A glutamate, its charge set between an isoleucine and a leucine just past the end of a strand, marks the site of interest on the ASP external chaperone of Aeromonas sobria. The binder is a nanobody, numbered sequentially along its chain. All structures and binding effects here are computed rather than measured.

Target sequence: QESVTMDGKQYSTIEVNGQTYLIPDNGSKKRVARSLDSKVPQQTLRRGDVLMQGAASPELTVSGTLLVEADDASAKALATRHGLNFKQSSGGIALLEAKPGTDLNAIATKLKSEGVNVQIELSGAEQQPK

Starting nanobody: QLQLVESGGGLVQPGGSLRLSCAASGFTPLQVIDAWVRQPHGKGLEYIAQIRFIRSKIYYSDSVKGRFTISRDNAKNTLYLQMNSLKPEDTAMYYCAKSADYFPYNFQYKGQGTQVTVSS

The predicted pose of the binder on its target:
């Protein structure tokens, strides 16, 4: 099942950080008549992509940054090896920035296969103390 | 498993200070506990402080700004709240929490709380 229907509208879904998100209507639904035998998302996840946790939920944007558990030296090595830009690190967590157009899910999968704990950063209308 | 334990609450006079601690166990460094919320008796939760450690951003509610300081020791996976110039209206149960993935306040993890009572 690659889509969800809400309010009479069908949404594609994608897995990010182990959670399922809805993809806003992009005017072109790639609904394949494969009898829904596969649940593997076929969309890539790129910097600037928009996600929702539900149809009425605020939109989140893929910032293009990966958060990795690594010290400075390891993070810089990972950045070089994967074509990422090392931004900063603190407390055993590093920010690695991907180039526009990079498939962030693919890079996260590669990092995980190397034993690296990683999360793709999402940003949006962040709730904060008022 | 995953556990949050708040401590450091107590009874204090107006103008006094307290330092709250939140020990997190079973969480990975990427599951950062980053927020303090409080609940006055019989009222809803108030989101009072947040530290976005990775990007060095700190936010406070107007009710505590200038009096409270949030900080974090990532090596110990411990979150702190230094509370100065305490007022009776600061009386509440205080909880540390992980702010959710930027949706409406979704404090996925919340401890048992520590009571702060500010009274003459």

Each mutant is built on the best design so far, the incumbent, and compared with it.

The starting nanobody cannot be placed confidently on the target, so its contacts are unknown. What happens with V32Y, Q50W and F103W, which put large aromatics in CDR1, at the edge of CDR2 and in CDR3?

The mutant ranks about the same and is set aside. Its placement is still uncertain, leaving no contacts to interpret.

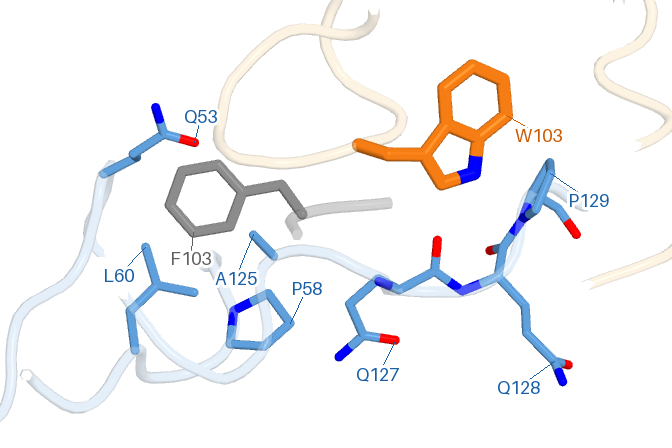
F103W near target Pro58, Leu60 and Gln127, with the old side chain gray, the new one orange and target residues blue. Throughout, dashed lines are the polar contacts of just the one model drawn; the discussion ignores those that don't recur across predictions.

What about L30F in CDR1 with N106R in CDR3, again with no known contacts to lose?

This pair is predicted to improve binding, and the mutant becomes the incumbent. Binder Phe30 lies against target Leu67, Ile93, Asn117, Val118 and Gln119, while binder Arg106 only grazes target Gln127. A broad ring plausibly suits that largely hydrophobic strand surface, although neither mutation is tested alone.

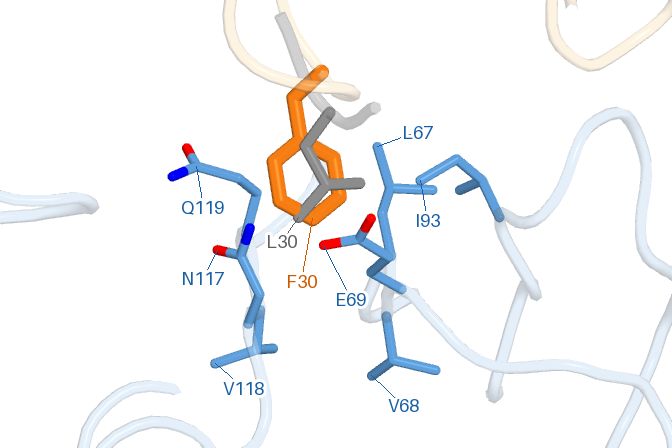
L30F among target Leu67, Ile93, Val118 and Gln119.

Binder Phe30 covers that patch, and Arg55 in CDR2 forms a salt bridge with target Glu121. How do F30N and R55I fare together?

Predicted binding is far weaker, and the incumbent stays. The mutant has no reliable placement. Losing the ring, the charge pair or both could be responsible.

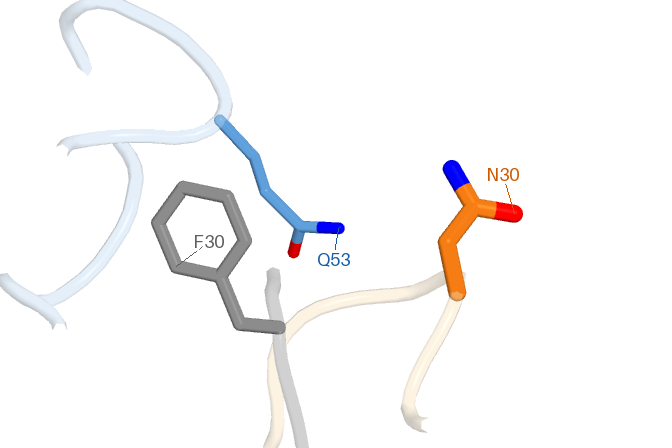
F30N with target Gln53, the old binder overlaid on the new pose.

Binder Arg52 in CDR2 makes no lasting target contact, and Tyr102 in CDR3 rests on target Leu60 and Leu122. What follows from R52D and Y102N?

The mutant ranks higher, and both mutations are kept. In a shifted pose, binder Asn102 hydrogen bonds to target Gln119 and the backbone of Ile120, while binder Phe103 picks up target Leu122. Binder Asp52 still has no steady partner. A short amide may suit the polar groups of this strand, but an indirect effect of the charge reversal cannot be excluded.

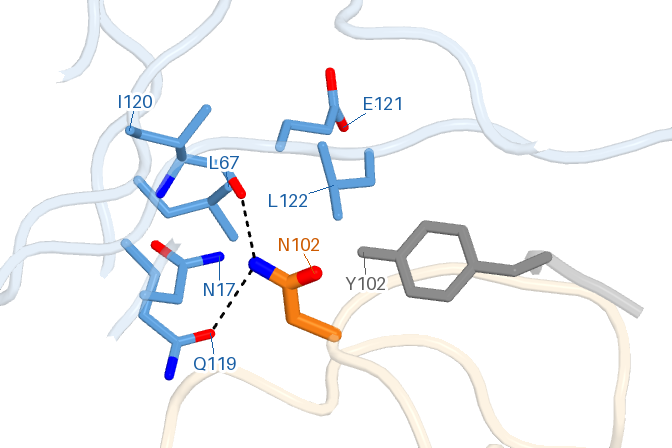
Y102N beside target Gln119, Ile120 and Leu122, the old binder overlaid on the new pose.

In CDR3, Asp101 brushes target Tyr21 and Gln53, Phe103 lies on target Leu122 and Ser123, and Tyr105 covers target Ala125 through Gln127. What do D101N, F103V and Y105G do?

They are predicted to impair binding and are dropped. The pose moves, and binder Asn101 meets target Leu60 and Leu122 and pairs backbones with Gly124. However, binder Val103 makes only glancing contact and Gly105 nothing steady. Removing both rings may cost more packing than this arrangement recovers.

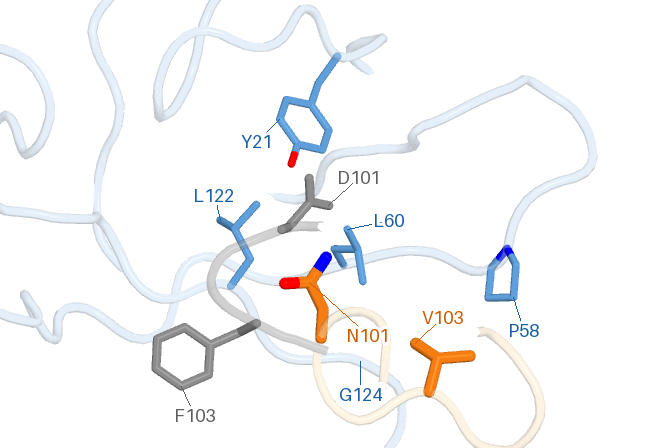
D101N and F103V near target Leu60, Leu122 and Gly124, the old binder overlaid on the new pose.

Binder Tyr59, on the strand after the CDR2 loop, hydrogen bonds to target Gln128 and packs against it and Pro129. What is the effect of Y59L alone?

The mutant is predicted to bind more tightly and takes over. Binder Leu59 keeps the packing without the hydrogen bond, and framework Tyr47 gains a hydrogen bond to target Gln127. Nonpolar contact with the target's tail therefore seems to matter more at position 59 than a hydroxyl does.

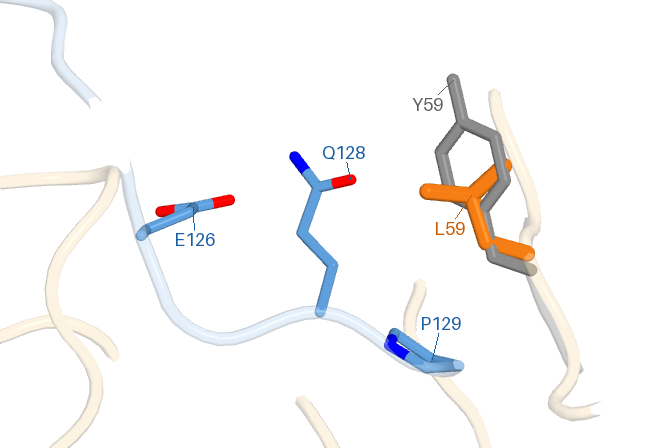
Y59L beside target Gln128 and Pro129.

Binder Ile54 in CDR2 sits against target Ile93 and Leu95, its backbone hydrogen bonded to target Gln88. Phe107 in CDR3 just reaches target Gln127. How does a mutant with I54N and F107T rank?

It ranks far lower, cannot be placed with confidence and is discarded. Asparagine is probably a poor partner for the aliphatic patch, though binder Phe107 might also support its own loop.

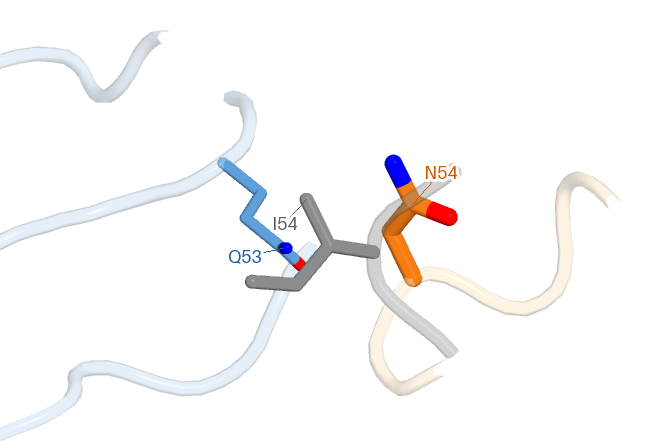
I54N with target Gln53, the old binder overlaid on the new pose.

Binder Ile54 and Arg55 share target Leu95, the arginine also pairs with target Glu121, and binder Leu59 contacts the tail. What if I54Q, R55H and L59N are combined?

The mutant is predicted to bind far more weakly, so the incumbent stands. Again no dependable pose emerges. Both polar replacements at binder position 54 accompany large losses, suggesting a need for hydrophobicity, but neither is isolated.

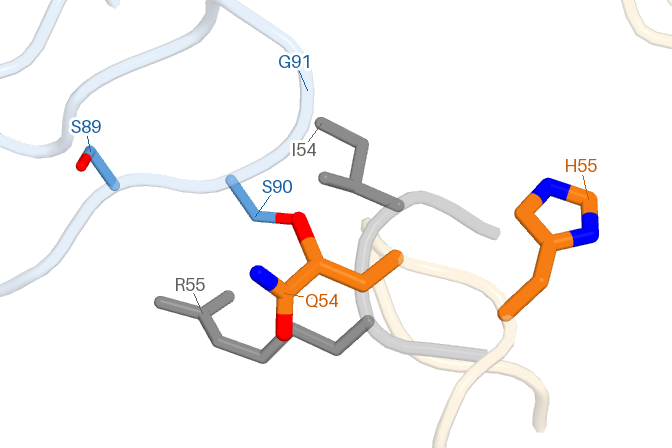
I54Q and R55H near target Ser89, Ser90 and Gly91, the old binder overlaid on the new pose.

Binder Arg55 bridges to target Glu121, Phe103 now contacts target Tyr21, Gln53 and Leu60, and Pro104 skims target Leu122 and Glu126. What comes of R55N, F103H and P104V?

Predicted binding is much weaker, and none is kept. Binder Asn55 hydrogen bonds to target Gln88, which loses its bond to binder Ile54. Binder His103 packs against target Gln53, Leu60 and Leu122, and Val104 pairs backbones with target Leu122. The missing salt bridge may outweigh these additions.

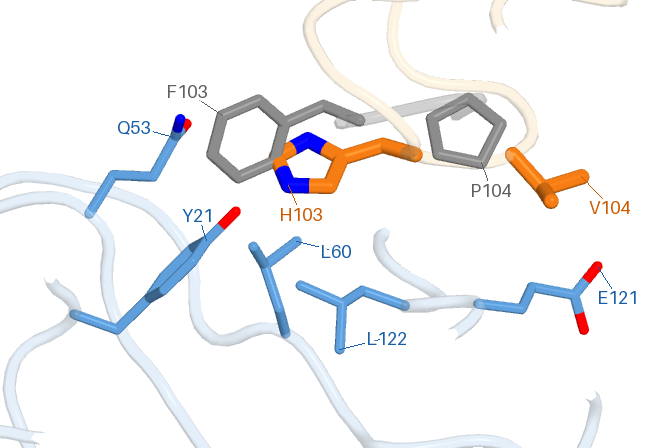
F103H and P104V among target Gln53, Leu60, Glu121 and Leu122.

Binder Phe103 and Pro104 start from those same contacts, and Asp101 has no steady partner. How do D101Q, F103V and P104R compare?

The mutant ranks slightly higher and becomes the incumbent. Binder Gln101 hydrogen bonds to target Gln119, and Val103 touches target Leu60 and Leu122. Binder Arg104 forms a salt bridge with target Glu121 and pairs backbones with target Leu122 and Gly124. Replacing proline frees a backbone NH, which may help, though the previous mutant shows that this is no guarantee. F103V has also appeared in a lower-ranked mutant, so its own effect is unclear.

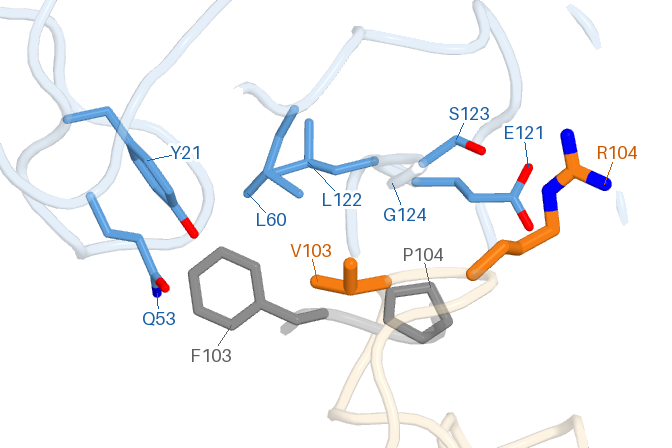
P104R and F103V beside target Leu60, Glu121, Leu122 and Gly124.

Binder Tyr105 now leans on target Gly124 and Gln128. What does Y105G do by itself?

Predicted binding is essentially unchanged, and the incumbent keeps its tyrosine. Binder Gly105 makes a backbone hydrogen bond with target Gln127, perhaps offsetting the lost ring.

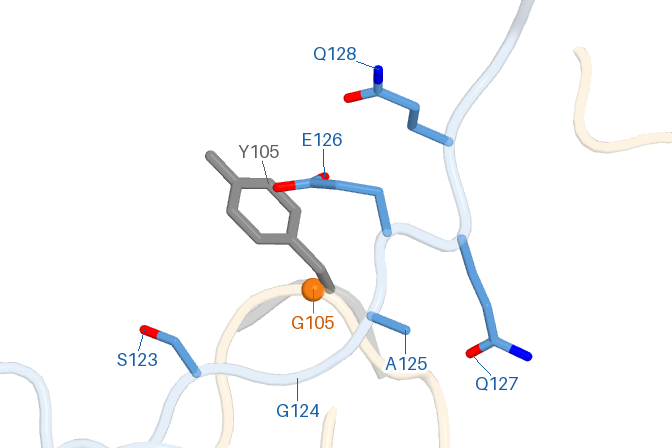
Y105G alongside target Gly124, Gln127 and Gln128.

Binder Arg106 hydrogen bonds to the backbone of target Glu59 and lies against target Leu60. What does reversing its charge with R106E do?

The mutant ranks about level, and arginine stays. Binder Glu106 only brushes target Pro58, Gly124, Ala125 and Gln127. A positive charge here appears dispensable in this setting.

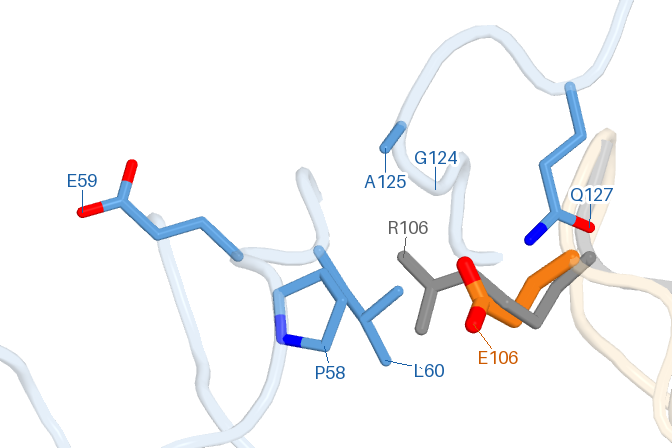
R106E near target Pro58, Glu59, Leu60 and Gln127.

Binder Arg55 and Arg104 both form salt bridges with target Glu121. What results from R55H and R104T?

The pair is predicted to impair binding and is not retained. Binder His55 still touches target Leu95 and hydrogen bonds to Glu121. Binder Thr104 keeps the backbone pairing and adds a hydrogen bond to target Ser123. Both salt bridges are gone, suggesting that neutral hydrogen bonds do not fully replace positive charge near the glutamate.

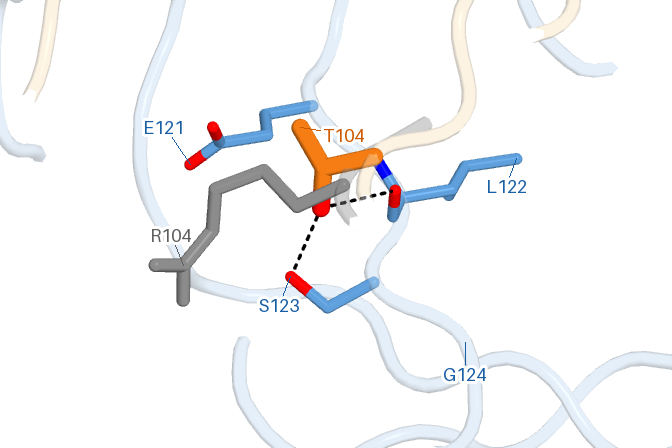
R104T beside target Glu121, Leu122, Ser123 and Gly124.

Binder Ile33 in CDR1 has no steady contact, Ile54 touches target Ser90, Ile93 and Leu95, and Tyr105 rests on target Gly124 and Gln128. Where do I33Y, I54V and Y105G leave the design?

Predicted binding is slightly stronger, and all three are kept. Binder Tyr33 hydrogen bonds to target Glu121. Binder Val54 preserves the packing on target Ile93 and Leu95 and the bond to Gln88, while binder Gly105 makes only light contact. Since Y105G alone is neutral, the gain may come from the new hydrogen bond, the smaller hydrophobe or the combination.

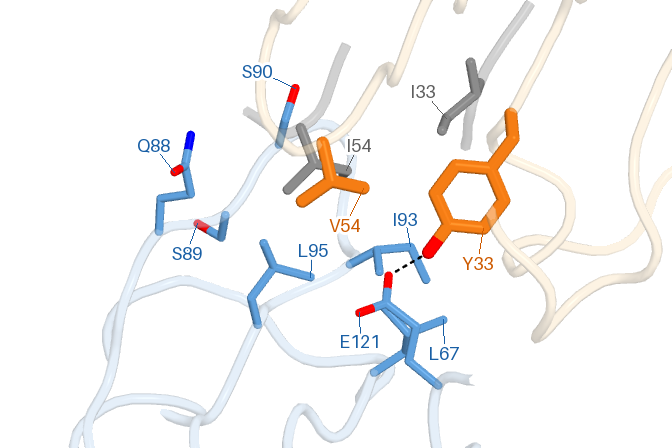
I54V and I33Y among target Gln88, Ile93, Leu95 and Glu121.

This mutant is the best overall, carrying L30F, I33Y, R52D, I54V, Y59L, D101Q, Y102N, F103V, P104R, Y105G and N106R. It ranks far higher than the start, with moderate confidence in its predicted interface.

Final nanobody: QLQLVESGGGLVQPGGSLRLSCAASGFTPFQVYDAWVRQPHGKGLEYIAQIDFVRSKILYSDSVKGRFTISRDNAKNTLYLQMNSLKPEDTAMYYCAKSAQNVRGRFQYKGQGTQVTVSS

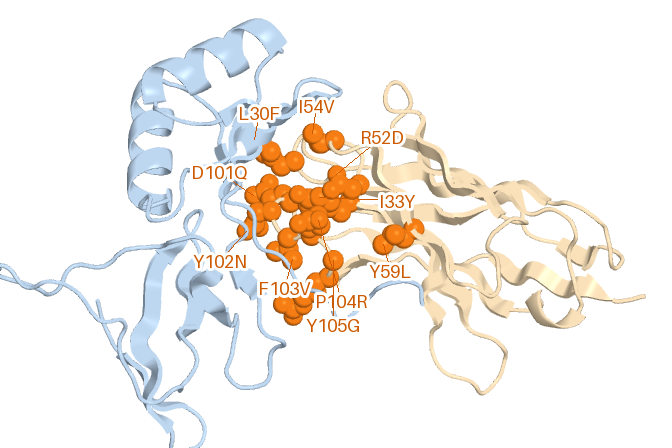
The final complex, target pale blue and binder pale orange, with side chains that differ from the start as orange spheres.

The predictions favor hydrophobic cover for target Leu67, Ile93 and Leu95, supplied by an aromatic ring at binder position 30 and isoleucine or valine at 54. They favor arginine at binder position 55 facing target Glu121, possibly helped by tyrosine at 33, and leucine at 59 against target Pro129. In CDR3, the favored arrangement has a small amide at 102 and a residue other than proline at 104, bonding to the target backbone from Ile120 to Gly124, with a nonpolar residue at 103 on target Leu60. Binder positions 105 and 106 tolerate the changes tried. Polar side chains at 30 or 54 and loss of arginine at 55 are the changes to avoid, bearing in mind that each is seen only alongside other mutations.